# Sequence edits at a minibinder interface with a C2 domain-containing protein

Target, a C2 domain-containing protein from Malvoideae (possibly a single domain): MTSMDELMGLLRIHVKRGINLAVRDVRTSDPYVVVRMGTQRLKTKVINKDINPVWNEDLTLPITDPGEPIKLTVFDYDTFSMDDEMGDAEFDIVAFVQALRMDYADFPDGTILAKVQPCRKNCLAEESVVVLREGKVLQDLCLRLRNVECGEVELQLEWIEVPGCKGVSATPTPTA

Starting design, a 69-residue minibinder: DELLEILREMREQYLRVLREDPDRPPGREIYVIPLIVLDADGRFVLVEIRYRGGDEPEAERELLEKFDQ

Backbone model:
């Protein structure tokens, strides 16, 4: 059971679009995205007949453990049979949360707070940048989908603070 | 205020899961819907609603819609 004392904040995941998704049914696909983290499950709307879908949807997760991976799967909606998977990826928010912990209040707009490089052990298709924009910490990710011949999904991360929660600090503030 | 609107939008995101075929994609696991609401003292609290894929999601949907007043 999760409580306010365990909640660090809310992660708003903006699911922007898919790029060159793999075809599963004959000629076209009806893609939607499922995001999972632990027992949390959210999904986007279905985009009909488009392998370059634009979802532009927010999926918001409560965060208690920033090291827990967030899993993403793209499905091909099918009215008459089980949906086929169009690939999957995962990511974590460790760099994003580390940036949130910085004292960035006086940093210039556009400051790059962190860079995460694509490597064999992650699903990044390109360098992912954590940036300060208009007082907000944002991270853009482009994820290369696994278990399929092609396809990428673009995301943007934003943080929502909730009064009374644990916050992003790794340790409690010492008593004065 | 802005946070209350963000929380309302978050509730709509989970309501979509229940409204738009909660068995798709199928799963038999227990899923948790997190709600952040104000208590009588004006403090935010987190409430968890549990459901199993394939079970009667209409009750959970009705509960979530109640919070979206």
């Amino acid at each position: 059971m999760t409580s306010m004392d365990e909640l660090m904040g809310l992660l708003r995941i903006h699911v922007k679009r898919g790029i060159n998704l793999a075809v599963r049914d004959v000629r076209t696909s009806d893609p939607y995205v499922v995001v999972r983290m632990g027992t949390q499950r959210l999904k986007t709307k279905v985009i009909n007949k488009d392998i370059n879908p634009v979802w532009n949807e927010d999926l918001t997760l409560p965060i208690t453990d920033p090291g827990e991976p967030i899993k993403l799967t793209v499905f091909d909606y099918d009215t008459f049979s089980m949906d086929d998977e169009m690939g999957d990826a995962e990511f974590d928010i460790v760099a994003f949360v580390q940036a949130l912990r910085m004292d960035y209040a006086d940093f210039p707009d556009g400051t790059i707070l962190a860079k995460v490089q694509p490597c064999r052990k992650n699903c990044l298709a390109e360098e992912s940048v954590v940036v300060l924009r208009e007082g907000k910490v944002l991270q853009d990710l482009c994820l290369r989908l696994r278990n399929v011949e092609c396809g990428e999904v673009e995301l943007q991360l934003e943080w929502i603070e909730v009064p009374g929660c644990k916050g992003v600090s790794a340790t409690p503030t010492p008593t004065a | 205020d802005e946070l209350l609107e963000i929380l309302r939008e978050m509730r709509e995101q989970y309501l979509r899961v229940l409204r738009e075929d909660p068995d798709r994609p199928p799963g038999r696991e227990i899923y948790v819907i997190p709600l952040i609401v104000l208590d009588a003292d004006g403090r935010f609290v987190l409430v968890e609603i549990r459901y199993r894929g394939g079970d009667e999601p209409e009750a959970e949907r009705e509960l979530l819609e109640k919070f979206d007043q």

The binder's first helix crosses target L10, L42 and T60, bordered by the charged target residues R12, K43 and E57. The following loop reaches target Y77 and D83, while two binder strands meet target T39 to R41, P62, V162, P163 and the N-terminus.

All structures and binding effects here are computed predictions, with no experimental measurement. Each mutant is built on and compared with the working design, the best so far.

## 1. E29R, Y31N, F44L

Binder E29 forms a salt bridge with target R36, Y31 rests against target R41, and F44 covers target V162 and P163. The predicted result is a large loss in affinity. Binder R29 and N31 make no lasting contact, and L44 keeps only target P163. Charge reversal and lost aromatic surface may both contribute.

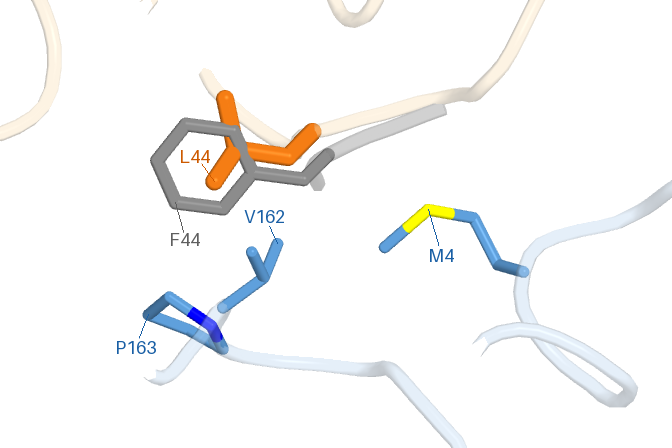
F44L near target M4, V162 and P163, with the old side chain gray, the new one orange and target residues blue. In every panel, a dashed line is a polar contact in that particular model; only those that persist from model to model count as bonds in the text.

## 2. Y14R, V17I, P34A

Binder Y14 hydrogen-bonds to target Q40 and the T60 backbone and, like binder V17, touches target L42. Binder P34 meets target Q40 and P62. Relative to the working design, predicted affinity is raised, and these edits carry forward.

Binder R14 keeps the target L42 and T60 contacts, I17 adds target K43, and A34 retains target P62. The larger isoleucine may improve packing, though its effect is not isolated.

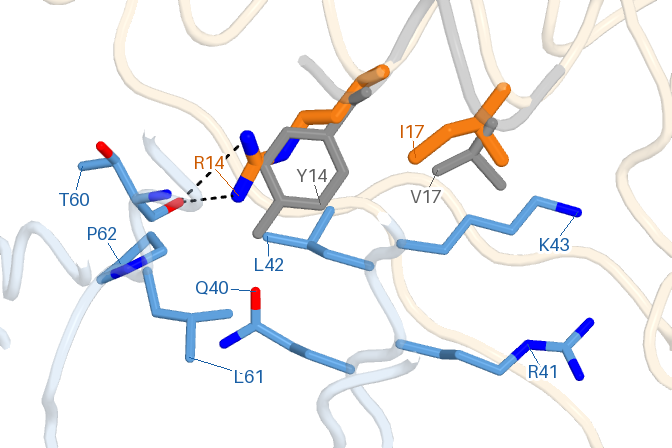
Y14R and V17I near target L42, K43 and T60.

## 3. E9D, R16G, L46M

Binder E9 pairs with target R12, R16 engages target K43, K45 and E57, and L46 touches target T2 and P62. These edits are expected to give the target a much looser partner. No reliable bound arrangement emerges. Glycine removes the arginine side chain and may also destabilize the helix.

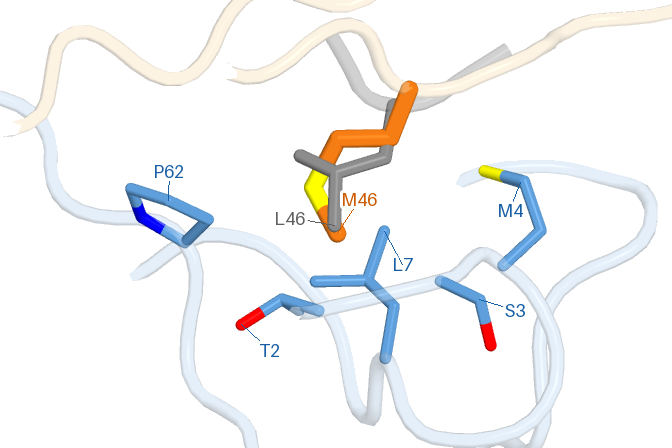
L46M near target T2, M4 and P62.

## 4. R16E, P25M, E48K

Binder R16 pairs with target E57, P25 contacts target Y32, V34, R41 and F75, and E48 hydrogen-bonds to target T2. This mutant's predicted engagement fades sharply. Binder E16 and K48 lack persistent contacts, M25 only grazes target R41, and neighboring backbone hydrogen bonds disappear. Losing the salt bridge and loop packing together is a plausible cause.

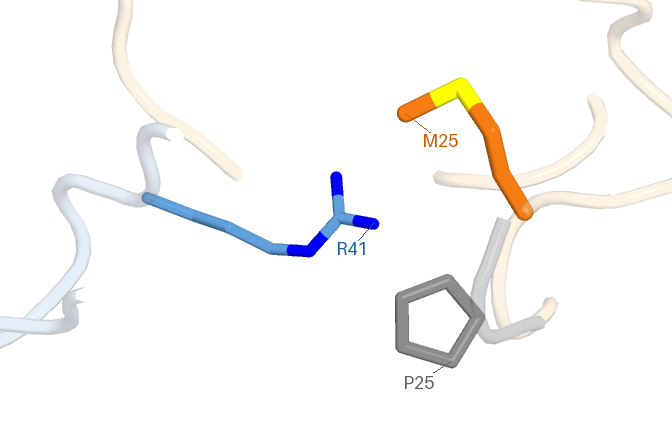
P25M near target R41, with the old binder superposed on the new pose.

## 5. I6T, L7F, R14K

Binder I6 lies against target R12 and I160, L7 skims target L10, and R14 contacts target L42 and T60. With these edits installed, binding is predicted to be far inferior. The binder's placement becomes uncertain. Threonine offers less nonpolar surface, and lysine may not reproduce arginine's hydrogen bond.

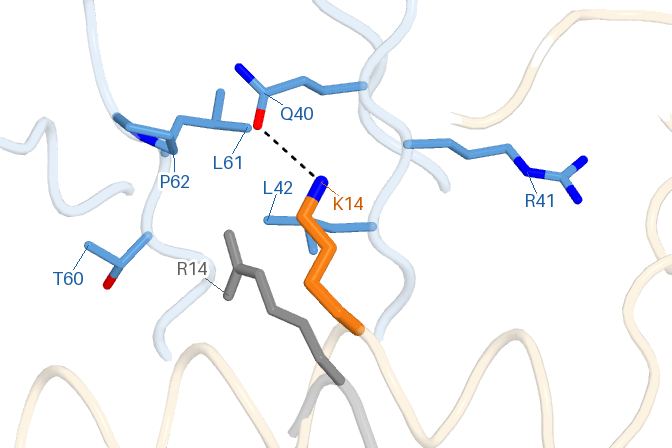
R14K near target Q40, L42 and T60.

## 6. L3V, M10L, Y31F

Binder L3 touches target V162 and P163, M10 sits against target L10, T60 and P62, and Y31 hydrogen-bonds to target R41. The computed result is a large drop in affinity, without a dependable model of the complex. Although conservative, the edits remove a hydroxyl and may disturb the helix's nonpolar fit.

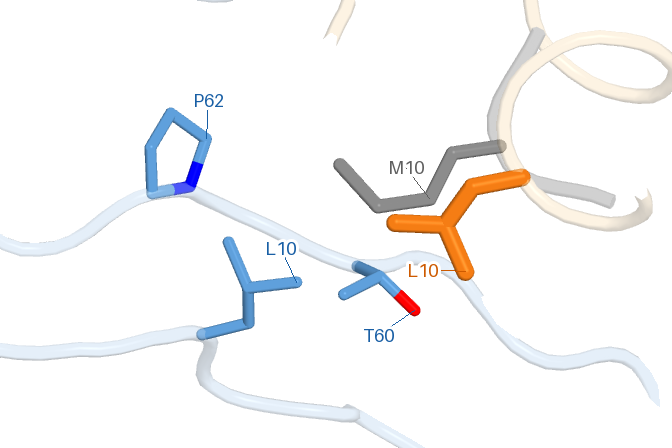
M10L near target L10, T60 and P62.

## 7. R50P, G53S, P57A

None of these binder residues, in the second strand, a loop and the second helix respectively, holds a contact with the target. Predicted affinity rises, and this mutant becomes the working design.

The new residues also stay off the interface, although contacts shift along the first helix. An effect on the binder's fold is possible, but direct contacts do not explain the gain.

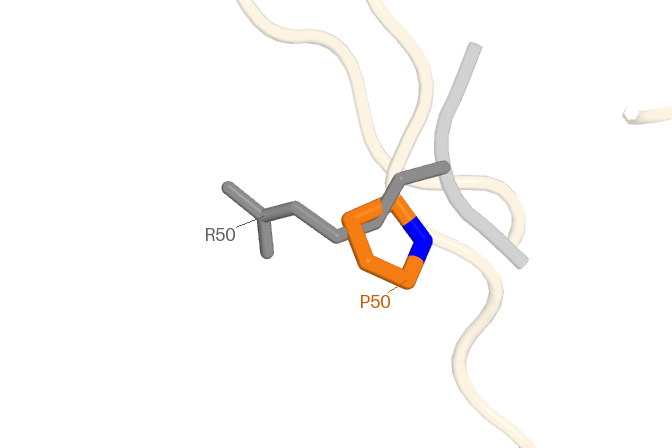
R50P, with no target residue close enough to draw.

## 8. Q13L, R16K, E20A

Binder Q13 hydrogen-bonds to the target backbone at D58 and T60, while R16 and E20 form salt bridges with target E57 and K43 respectively. The edited binder is modelled as a much looser partner, with no well-defined docking. Leucine and alanine cannot make these polar side-chain interactions, which probably contributes.

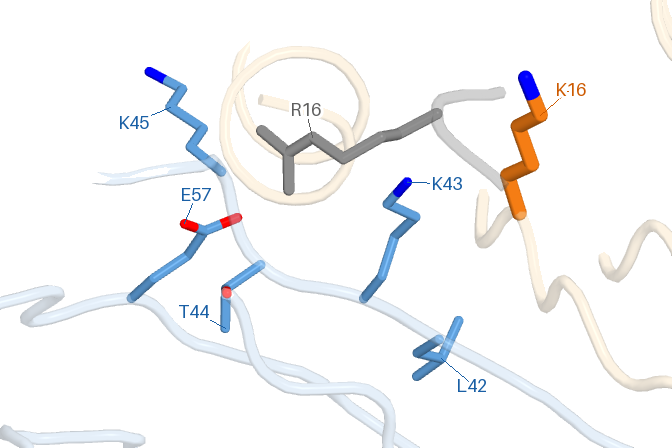
R16K near target K43, K45 and E57, with the mutant overlaid on the earlier pose.

## 9. D21W, A34T, V45Y

Binder D21 pairs with target R41, A34 touches target P62, and V45 brushes target M4. Computed engagement weakens greatly, and the binding geometry is unresolved. Loss of the salt bridge or the added aromatic bulk may be responsible.

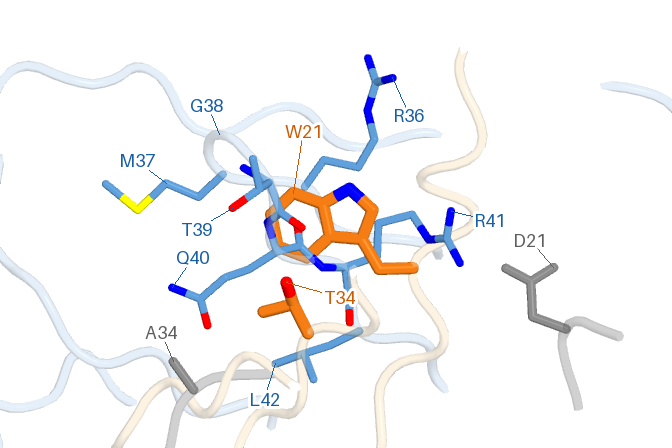
D21W and A34T near target T39, Q40 and R41, with the mutant overlaid on the earlier pose.

## 10. P22R, A34R, L35G

Binder A34, in the first strand, touches target P62, while binder P22 and L35 have no stable target contact. With these edits installed, predicted binding is superior, and all three carry forward.

Binder R34 hydrogen-bonds to target T2 and T64 and lies against target Q40 and P62. Binder R22 remains off the interface, and G35 only grazes target P62. Arginine's reach at position 34 is a plausible explanation, though no mutant tests it alone.

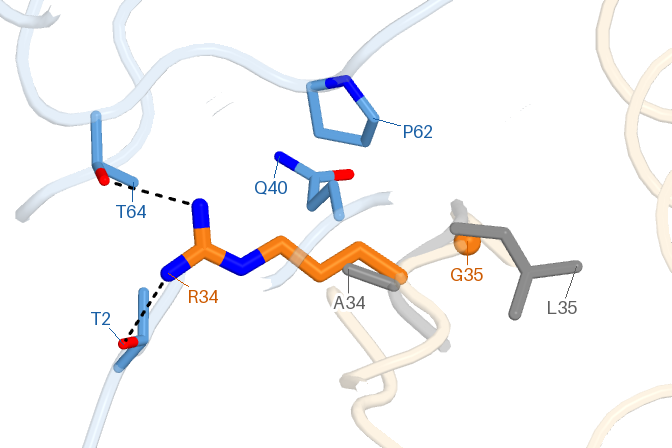
A34R and L35G near target T2, Q40, P62 and T64.

## 11. Y31L, V45I, L46F

Binder Y31 contacts target R36 and R41, V45 skims target M4, and L46 covers target T2 to M4 and P62. The prediction shows no real difference in affinity, so the working design stands.

Binder L31 retains target R41, I45 remains peripheral, and F46 adds target T64, while R34 loses its hydrogen bond to target T2. Small gains and losses may cancel.

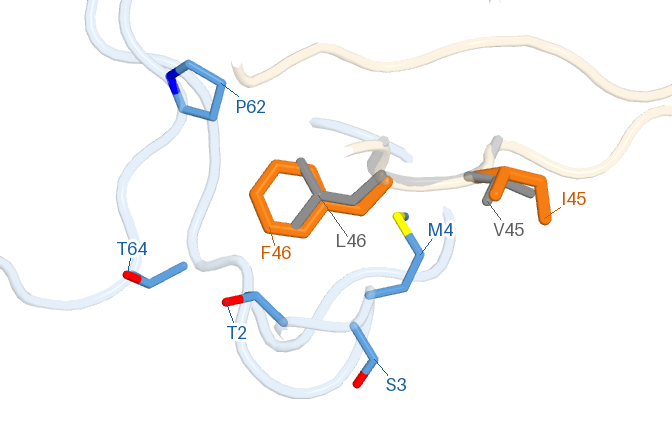
L46F and V45I near target M4, P62 and T64.

## 12. R16K, R24Y, R34Q

Binder R16 pairs with target E57, R24 engages target Y77, D78 and D83, and R34 hydrogen-bonds to target T2 and T64. Relative to the working design, predicted affinity is lowered.

Binder K16 only rests against target K43, and Y24 makes no lasting contact. Binder Q34 hydrogen-bonds to target T2 and Q40, so the lost salt bridges seem the likelier cause.

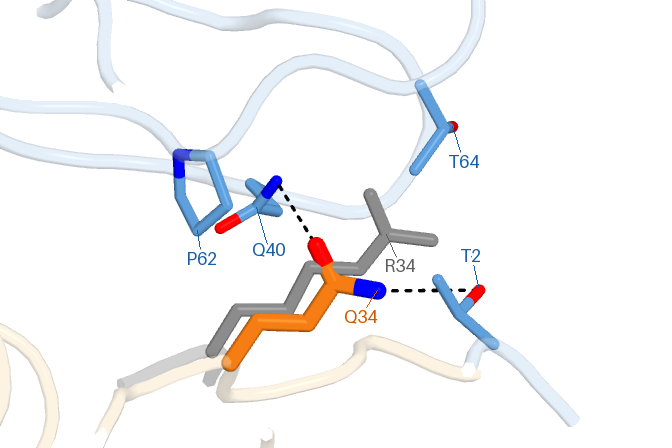
R34Q near target T2, Q40, P62 and T64.

## 13. L3R, M10S, F44V

Binder L3 and F44 both cover target V162 and P163, while M10 meets target L10, T60 and P62. The target is expected to find this mutant a far looser partner. Binder R3 keeps only target P163, S10 scarcely reaches target T60, and V44 touches target M4 and V162. Reduced hydrophobic burial probably underlies the loss.

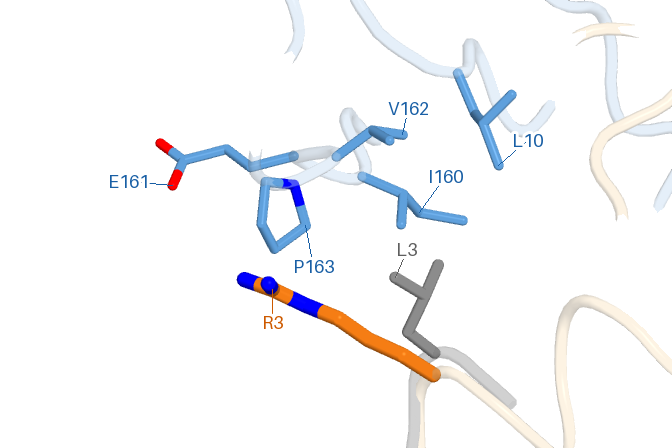
L3R near target I160, V162 and P163.

## 14. R16I, E29Y, R34S

Binder R16 engages target K43, K45 and E57, E29 brushes target R36, and R34 spans target T2, Q40, P62 and T64. Modelled engagement falls steeply, leaving no trustworthy bound structure. Isoleucine and serine probably lack the reach and charge to replace the arginines.

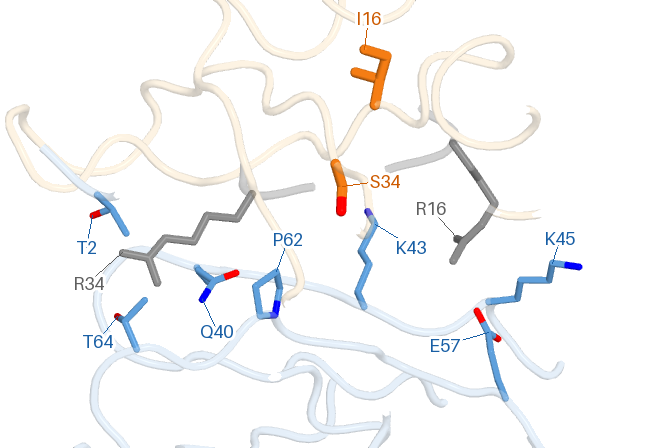
R16I and R34S near target K43, E57, P62 and T64, with the mutant overlaid on the earlier pose.

## 15. R14H, E20V, R24K

Binder R14 contacts target L42 and T60, E20 pairs with target K43, and R24 engages target Y77, D78 and D83. These edits give a far inferior binder in the prediction, and its orientation is uncertain. Valine cannot form the salt bridge, and the shorter histidine and lysine may miss backbone hydrogen bonds.

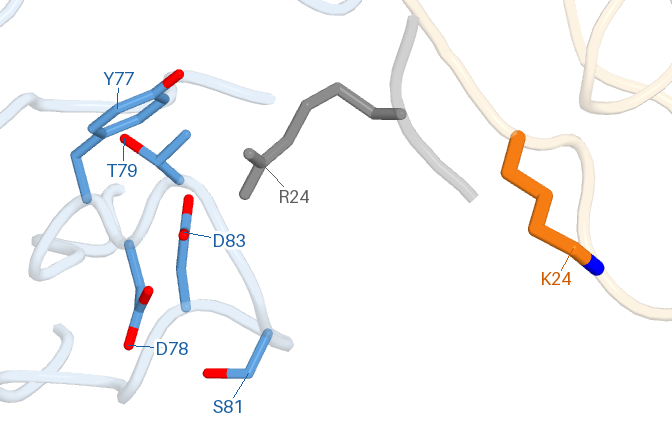
R24K near target Y77, D78 and D83, with the mutant overlaid on the earlier pose.

## 16. D21V, Y31R, E48W

Binder D21 pairs with target R41 and K43, Y31 lies against target R36 and R41, and E48 hydrogen-bonds to target T2. The prediction is a large loss in affinity.

Binder V21 loses contact, W48 only skims target M1 and T2, and R31 sits against target R41. Removing an acid while adding a positive charge probably suits this basic patch poorly.

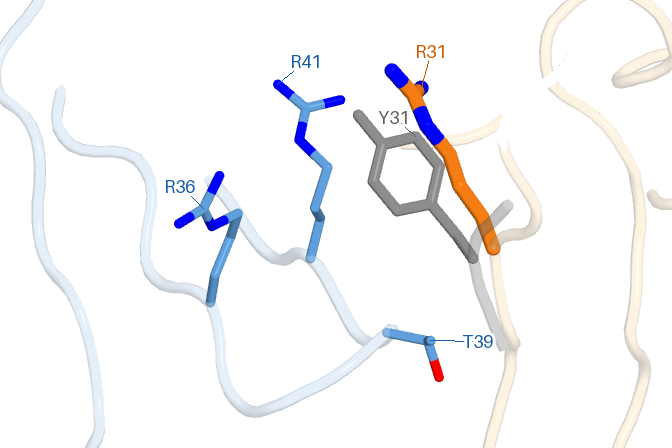
Y31R near target R36, T39 and R41.

## 17. E9W, F44Y, E48S

Binder E9 lies near the similarly charged target D58, F44 covers target V162 and P163, and E48 hydrogen-bonds to target T2. Predicted affinity is greatly lowered, and no reliable complex emerges. The cause is unclear, although tyrosine's hydroxyl may fit the nonpolar patch poorly and serine may fall short of target T2.

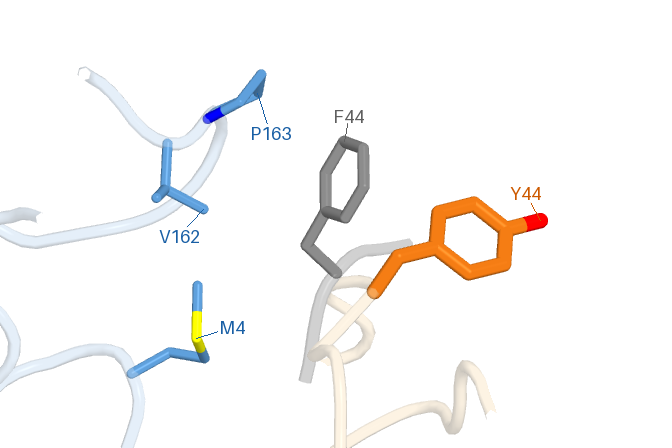
F44Y near target M4, V162 and P163, with the mutant overlaid on the earlier pose.

## Final design and target preferences

Mutant 10 is the best design overall, carrying Y14R, V17I, P22R, P34R (by way of alanine), L35G, R50P, G53S and P57A. Its predicted binding is far better than the starting design's, and its interface is modelled with confidence.

Final sequence: DELLEILREMREQRLRILREDRDRPPGREIYVIRGIVLDADGRFVLVEIPYRSGDEAEAERELLEKFDQ

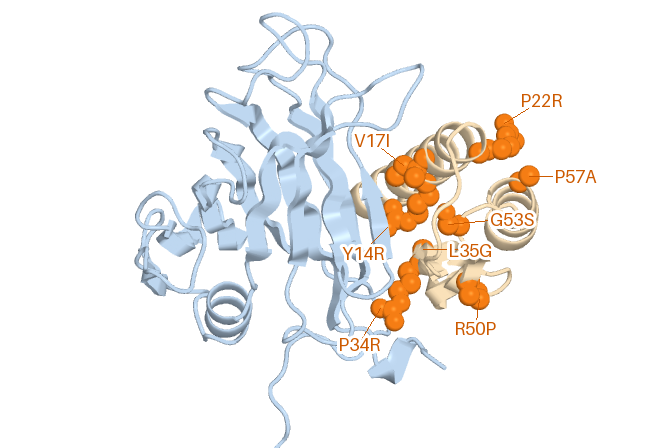
The final complex, with the target pale blue, the binder pale orange and side chains that differ from the start as orange spheres.

Because the edits come in groups, preferences at single positions remain inferences. The predictions favor hydrophobic side chains at binder L3, I6, M10 and F44, covering target L10, P62, I160, V162 and P163, with binder I17 against target L42.

They also favor matched charges, with binder R16 and R24 facing target E57 and D83, and binder E20 and D21 facing the target's R41 and K43 patch. Long hydrogen-bonding side chains suit binder positions 13, 14, 34 and 48, where glutamine and arginine reach the target backbone, R34 reaches target T2 and T64, and E48 reaches target T2. Binder positions 31 and 46 appear to accept either leucine or an aromatic residue.

The predictions disfavor shrinking the hydrophobic residues or making them polar, removing the acids beside target R41 and K43, and placing a positive charge at binder position 31. They also argue against replacing binder R16, even with lysine.